# Designing a nanobody against a VbhA antitoxin domain protein

The target is an antitoxin VbhA domain-containing protein from Planctomycetia.

Target sequence: MATATTASALNRMLDPPSRSLSVEAARVIVALEIDAALQDRIEELADRCNEGMLTPEERAEYDGYVEGAEILSLLKLKARRLLGGRDVA

Starting nanobody, numbered sequentially along the chain: QVQLQESGGGLVQAGGSLRLSCKASGITVRNYIMTWYRQAPGKERELVALIRLLGGTITVDSVKGRFTISRDNVQNTVYLEMNNLKPEDTAVYYCNALDVKTLEEYWGQGTQVTVSS

Folding the sequences together gives this model.
Amino acid sequence: MATATTASALNRMLDPPSRSLSVEAARVIVALEIDAALQDRIEELADRCNEGMLTPEERAEYDGYVEGAEILSLLKLKARRLLGGRDVA
Amino acid sequence: QVQLQESGGGLVQAGGSLRLSCKASGITVRNYIMTWYRQAPGKERELVALIRLLGGTITVDSVKGRFTISRDNVQNTVYLEMNNLKPEDTAVYYCNALDVKTLEEYWGQGTQVTVSS
């Protein structure tokens, strides 16, 4: 997978809108969490991966969650930048 | 509790090399997305490289071909091999661990890299 290209593209797409976030929106973004049912699914896939039992379809699903986490982490980092400029502690 | 301890930073001449280490405790690095970030004075913290649970890596274009991220699961340590260093690589380098399922992140305290011209 060409993930370096994907991360670079996402950073370029996310950077302009992140500079326009309100403080309220930035706080929501920083606090985003994955719901419990999805957390359980991700943990199940991780366990199956460790056991060598991940099917190609499950691998694709898991990779999607990994990429999603990376996107959300980048978005949170950009939101924290905005909050740090206003609420540096 | 989770601790990430960076080491290996220092002062090096342009063109030189450094190897950063991030020793983890309280987590198993194989189960996390492990990322190196850097932050130069007055600049925002930026992603440099990451290694995914299954071993896939991403390196940003500005350091591609010069920096390599790797992981030693036995030592529970992540490395950043930095070659052909340039003055613009001067920054504090931070290790980060991201839990895919919870989105919880852990940060190290950082290690200073200074590249003299």

All structures and binding outcomes here are predictions from modelled interfaces, not measurements.

## Trial 1

Is any binding benefit predicted from Val100Tyr/Lys101Ser/Leu103Glu?

Result: None. It is a large predicted liability against the starting design, our first reference.

In the reference's CDR3 loop, Val100 rests against target Ile42, Tyr65, Val66 and Ala69, Lys101 against Ile42 and Glu43, and Leu103 against Ile34, Ala69, Leu72 and Lys76. The variant cannot be placed reliably. A bulky ring and a carboxylate probably both fit this largely nonpolar surface poorly.

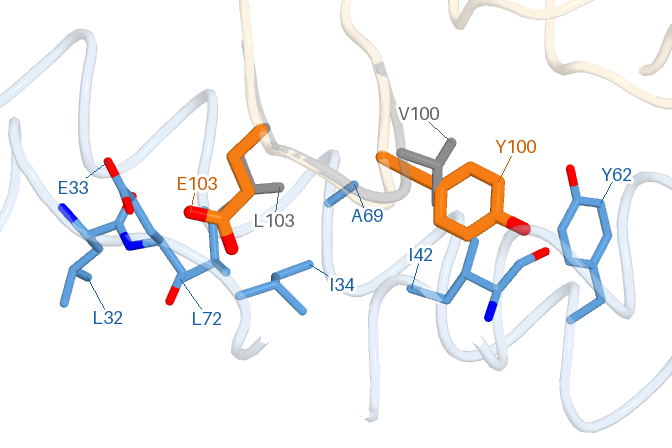
Val100Tyr/Leu103Glu overlaid on the reference pose near target Ile34, Ile42, Ala69 and Leu72, with old side chains gray, new ones orange and target residues blue. In every panel, a dashed line is a polar contact in that particular model; the text follows the consensus of the predictions, so the two can differ.

## Trial 2

How does the model characterise the outcome of Asn31Leu/Arg52Leu/Leu103Asp?

Result: Greatly impaired predicted binding.

Binder Asn31 only grazes target Asn50, but Arg52 lies against target Val66 and forms salt bridges with Glu67 and Glu70. Leucine cannot supply that charge, while Asp103 brings a charge to a hydrophobic site. Either could explain why no dependable pose emerges.

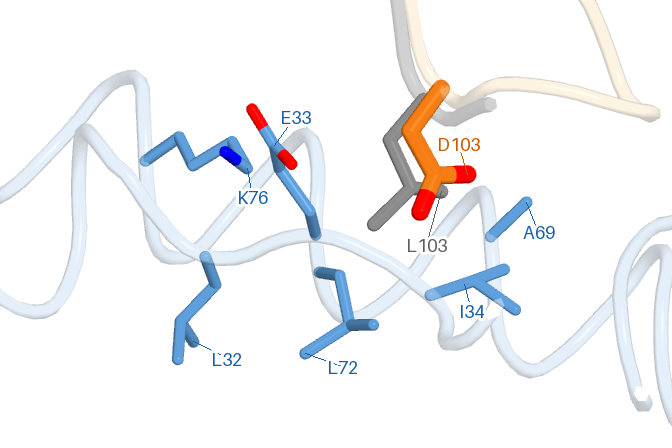
Leu103Asp overlaid on the reference pose near target Ile34, Ala69, Leu72 and Lys76.

## Trial 3

Is Arg52Pro/Ile58Met likely to hurt the interaction?

Result: Yes, it is predicted to hurt badly.

The variant has no trustworthy placement. Proline removes binder Arg52's salt bridges and may distort CDR2. Methionine keeps position 58 nonpolar, where isoleucine meets target Thr3, Ala4 and Ala7, so it seems the milder substitution, though neither is tested alone.

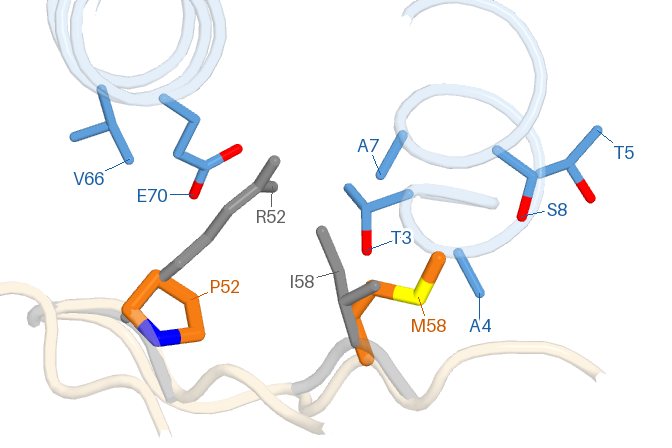
Arg52Pro/Ile58Met overlaid on the reference pose near target Thr3, Ala4, Ala7, Val66 and Glu70.

## Trial 4

In the model, does Ile33Lys/Ile58Asn tighten or loosen the complex?

Result: It loosens the modelled complex greatly.

Binder Ile33 sits against target Val66 and Glu70. Lysine might pair with the glutamate, but it gives up a compact hydrophobic contact. Asn58 also makes the contact with the target's N-terminus more polar. The variant's pose is too uncertain to show which matters.

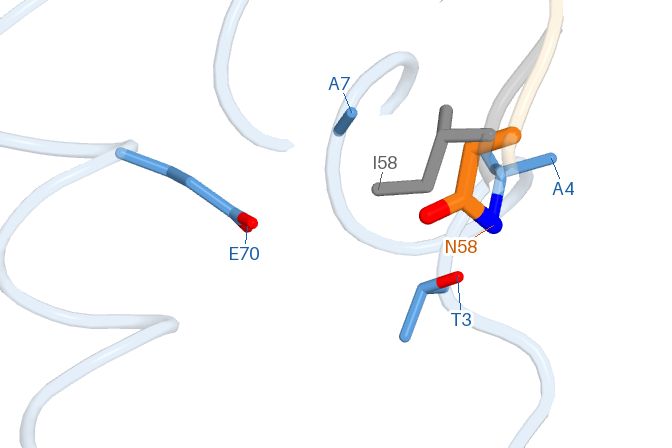
Ile58Asn overlaid on the reference pose near target Thr3, Ala4 and Ala7.

## Trial 5

Is Ile58Asn/Lys101Ser predicted to be neutral for binding?

Result: No, it is predicted to be beneficial, and the variant becomes the reference.

Binder Ser101 keeps lysine's contact with target Ile42, adds Gln39 and hydrogen-bonds to Glu43. A short hydroxyl side chain may suit this spot better than a long, flexible one. Asn58 merely brushes target Thr5, Thr6 and Ala7. Its acceptance here points to Lys33 as the likelier problem in Trial 4.

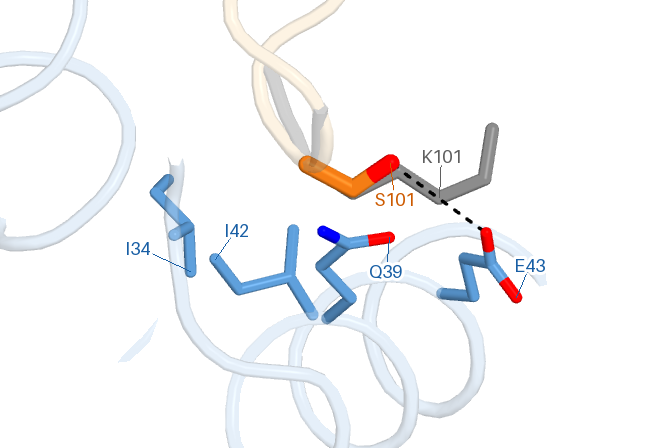
Lys101Ser beside target Gln39, Ile42 and Glu43.

## Trial 6

Is the Thr59Leu/Leu98Phe variant a stronger or weaker predicted binder than the reference?

Result: Much weaker, by prediction.

Binder Thr59 lightly touches target Thr5, while Leu98 fits against Ala69 and Ser73 on a target helix. Both substitutions add bulk, and the model finds no convincing arrangement. A rigid ring may be awkward so close to the helix.

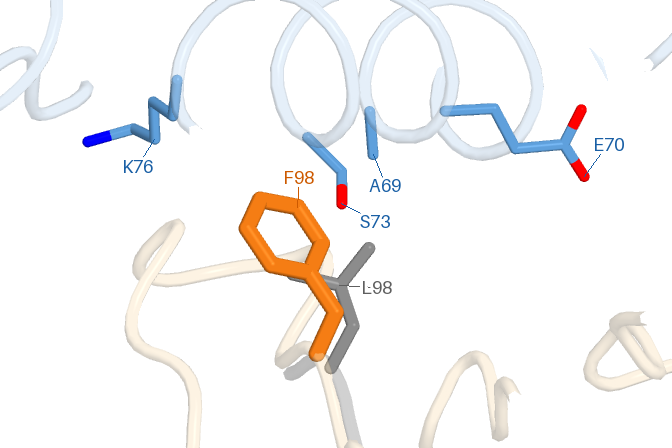
Leu98Phe beside target Ala69, Glu70, Ser73 and Lys76.

## Trial 7

Does Arg30Lys/Leu98Gly bring any predicted binding benefit?

Result: None. The model treats it as a major liability.

Binder Arg30 hydrogen-bonds to target Asn50, which lysine could in principle also do. Glycine, however, removes the side chain covering target Ala69 and Ser73 and makes the backbone more flexible. That is the more plausible reason the pose becomes unreliable.

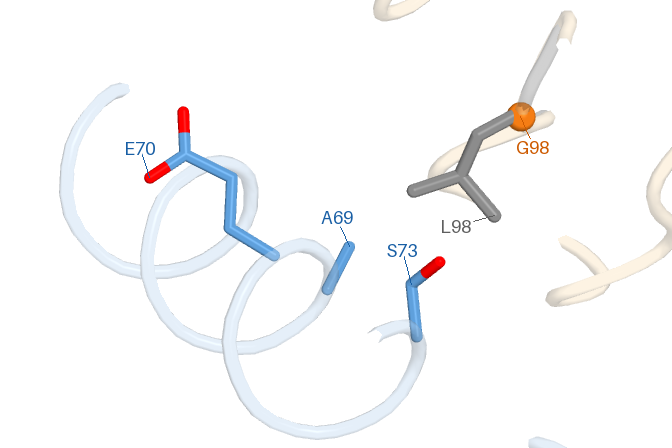
Leu98Gly beside target Ala69, Glu70 and Ser73.

## Trial 8

What is the modelled binding outcome of Asn58Thr/Ser101Lys?

Result: Impaired predicted binding.

Binder Thr58 settles against target Ala7. Lys101 still reaches target Gln39, Ile42 and Glu43, but loses serine's hydrogen bond and forms no salt bridge in exchange. Binder Leu53 also loses contact with target Tyr62. The outcome fits a preference for serine over lysine at 101, without isolating it.

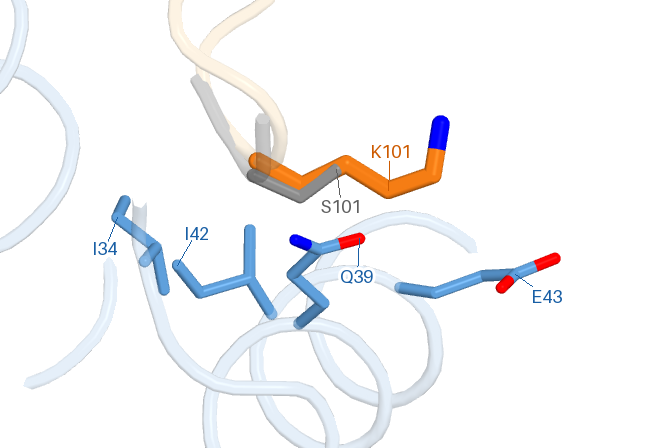
Ser101Lys beside target Gln39, Ile42 and Glu43.

## Trial 9

Would Arg30Gln/Leu98Phe/Ser101Arg be expected to harm the interaction?

Result: Yes, the predicted harm is large.

Binder Gln30 keeps the hydrogen bond to target Asn50, Phe98 extends to Lys76, and Arg101 forms a salt bridge with Glu43. Despite these and other new contacts, binder Ile33 and Val100 lose target Val66, and binder Leu103 loses Ala69. The larger side chains may be disturbing the hydrophobic centre of the interface.

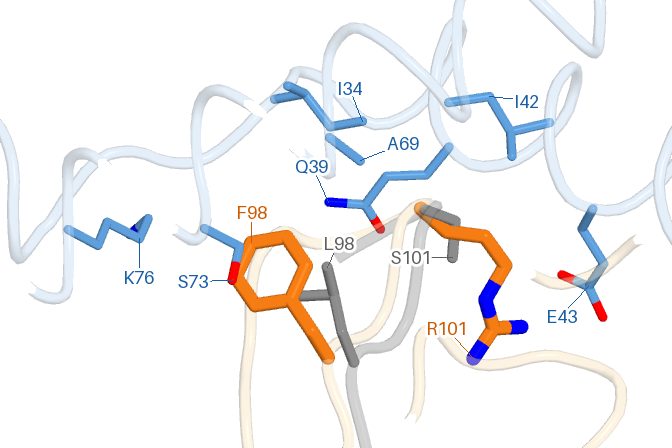
Leu98Phe/Ser101Arg beside target Glu43, Ala69, Ser73 and Lys76.

## Trial 10

Does Asn31Asp/Thr59Gly tighten or loosen the modelled complex?

Result: The model predicts a looser complex.

Binder Asp31 retains asparagine's hydrogen bond to target Asn50, and position 59 trades a faint contact with target Thr5 for one with Ala4. These changes explain little. Possibly the new negative charge is unwelcome near target Asp47, or glycine makes CDR2 too flexible.

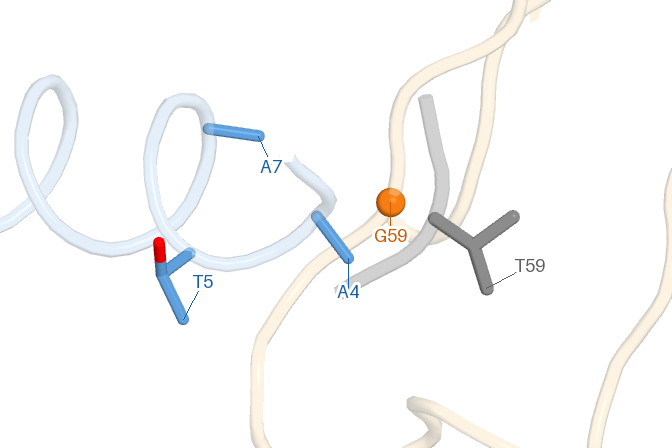
Thr59Gly beside target Ala4, Thr5 and Ala7.

## Trial 11

Is Leu53Phe/Ser101Ala a neutral change in the model?

Result: Yes, predicted binding is about the same, and the reference stays.

Binder Phe53 keeps target Tyr62 and adds Ala46. Ala101 still contacts target Gln39, Ile42 and Glu43 but cannot make serine's hydrogen bond, and binder Glu105 loses its salt bridge with target Arg80. Gains may offset losses, or small size may matter more at 101 than the hydroxyl.

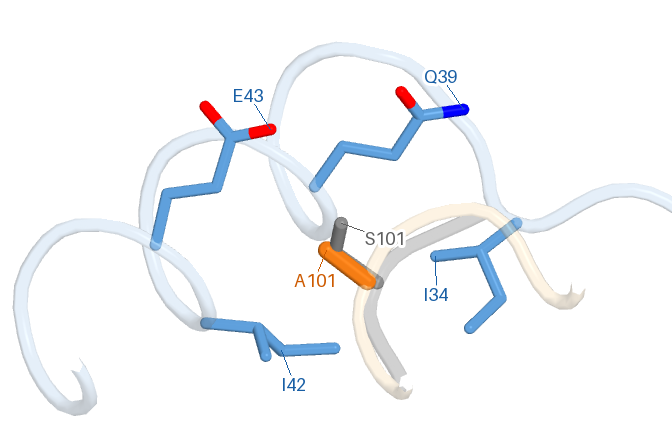
Ser101Ala beside target Gln39, Ile42 and Glu43.

## Trial 12

Is the Leu54Trp/Asn58Thr variant predicted to bind more strongly or more weakly than the reference?

Result: Neither. It is predicted to be about on par and is not carried forward.

The binder's Leu54 touches the target's Cys49, Leu54 and Arg59. Tryptophan leaves that leucine and spreads onto target Tyr62, Asp63 and Val66, while binder Leu53 loses Tyr62. Binder Thr58 just skims target Ala7. Covering more surface here brings no evident net gain.

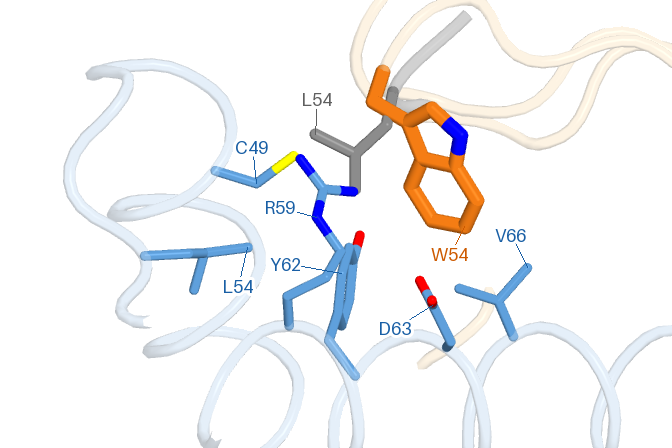
Binder Leu54Trp beside target Cys49, Arg59, Tyr62, Asp63 and Val66.

## Trial 13

Is there any predicted benefit from Ser101Pro/Leu103Val?

Result: None. It is a severe predicted liability.

Binder Pro101 loses target Gln39 and the hydrogen bond to Glu43, and it constrains the CDR3 backbone. Val103 keeps target Ile34, Leu72 and Lys76 but no longer reaches Ala69. Being hydrophobic may not be enough at 103 without leucine's length, although proline could account for much of the loss.

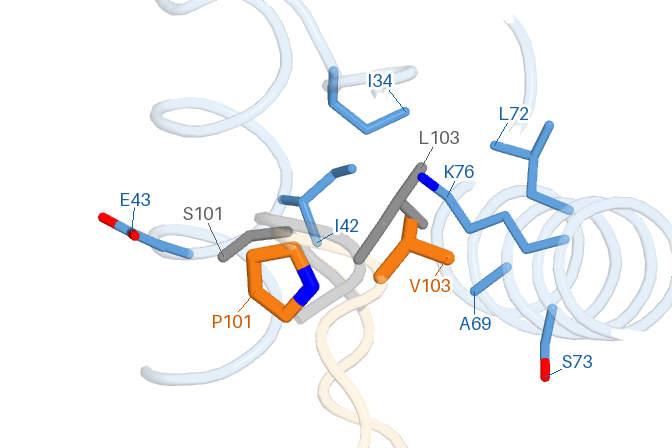
Ser101Pro/Leu103Val beside target Ile34, Ile42, Glu43, Ala69 and Leu72.

## Trial 14

How would the model describe binding after Asn31Arg/Leu54Arg?

Result: Improved predicted binding, making this the reference.

Binder Arg31 exchanges a hydrogen bond to target Asn50 for a salt bridge with Asp47. Binder Arg54 lies along target Cys49, Arg59 and Tyr62 and pairs with Asp63, despite the nearby positive charge of Arg59. Matching the target's acidic residues plausibly drives the gain, though the two contributions cannot be separated.

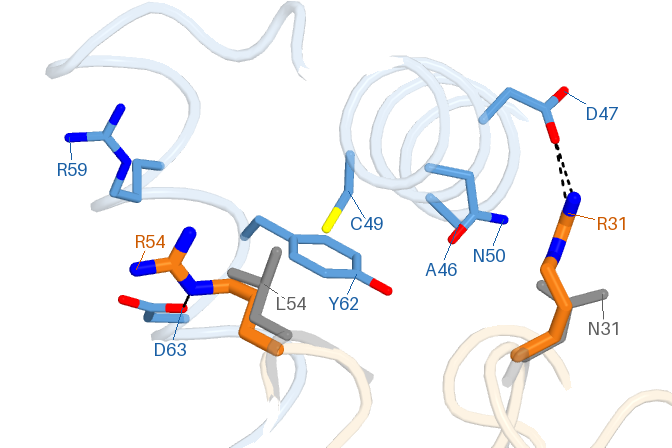
Asn31Arg/Leu54Arg beside target Asp47, Asn50, Arg59 and Asp63.

## Trial 15

Is Arg54Ser/Glu105Gln likely to hurt binding?

Result: Yes, the model expects it to.

Binder Ser54 loses the salt bridge with target Asp63 and only grazes Cys49. Gln105 gives up glutamate's hydrogen bond to target Ser73 and salt bridge with Arg80. Binder Arg30 gains a backbone hydrogen bond to target Asn50, but contacts with target Val66, Thr5 and Ala4 are lost elsewhere. Removing charge pairs at both ends of the interface is a plausible cause.

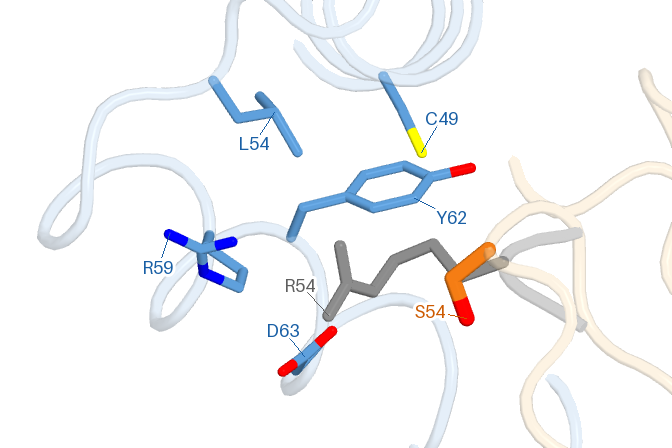
Arg54Ser beside target Cys49, Arg59, Tyr62 and Asp63.

## Trial 16

In the model, does Leu50Asn/Leu53Pro/Arg54Glu tighten or loosen the complex?

Result: It tightens the modelled complex, and the variant becomes the reference.

The local contacts do not explain this. Binder Asn50 touches target Glu70 less than leucine did, Pro53 only brushes Tyr62 and Val66, and Glu54 replaces the salt bridge to Asp63 with a like-charge approach. Elsewhere, binder Arg31 gains a salt bridge with target Glu43 and binder Ile33 gains contact with Glu70, although binder Asp99 also nears Glu43. A reshaped CDR2 may let neighbouring residues seat better.

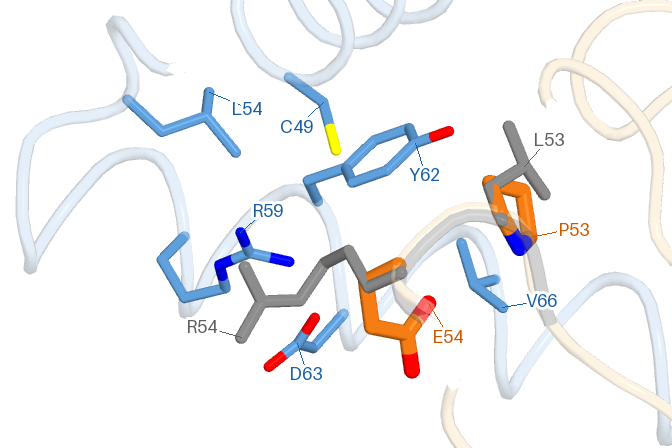
Leu53Pro/Arg54Glu beside target Arg59, Tyr62, Asp63 and Val66.

## Trial 17

Is Arg52Leu/Leu103Asn expected to be neutral for binding?

Result: No, it is predicted to be highly detrimental.

Leucine removes binder Arg52's salt bridge with target Glu70. Asparagine puts a polar amide where binder Leu103 meets target Ile34, Ala69, Leu72 and Lys76. As in Trial 2, changing both positions leaves no credible pose.

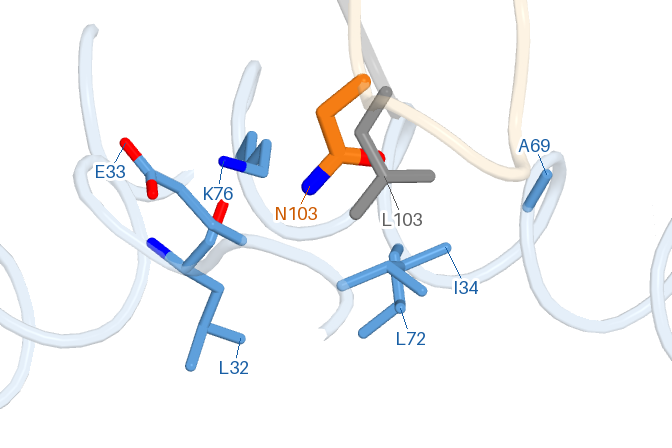
Leu103Asn overlaid on the reference pose near target Ile34, Ala69, Leu72 and Lys76.

## The best design

The Trial 16 variant is the best overall, with a confidently modelled interface and far better predicted binding than the start. It carries Asn31Arg/Leu50Asn/Leu53Pro/Leu54Glu/Ile58Asn/Lys101Ser.

Its sequence: QVQLQESGGGLVQAGGSLRLSCKASGITVRRYIMTWYRQAPGKERELVANIRPEGGTNTVDSVKGRFTISRDNVQNTVYLEMNNLKPEDTAVYYCNALDVSTLEEYWGQGTQVTVSS

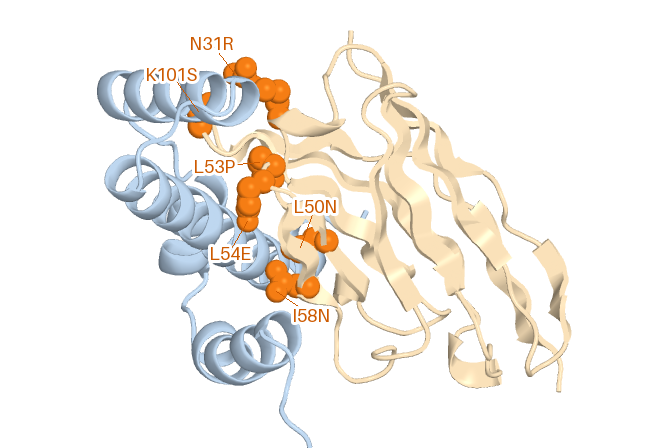
The whole final complex, with the target pale blue, the binder pale orange and side chains that differ from the start as orange spheres.

## What this target wants from a binder

The predictions favor an aliphatic centre, with binder Ile33, Leu98, Val100 and Leu103 covering the target surface around Ile42, Val66, Ala69 and Leu72. Around it they favor matched charges: binder Arg52 with target Glu70, Arg31 with target Glu43 and Asp47, and Glu105 with target Arg80. At binder position 101, a small side chain fares best, either serine, which hydrogen-bonds to target Glu43, or alanine.

Binder positions 53, 54 and 58 accept varied side chains, and no single charge preference explains position 54.

The predictions argue against replacing Arg52, shortening Leu103 or making it polar, and putting lysine at 33, aromatic rings at 98 or 100, glycine at 98, or a long basic residue or proline at 101. Because every substitution is tested alongside others, these preferences remain inferences.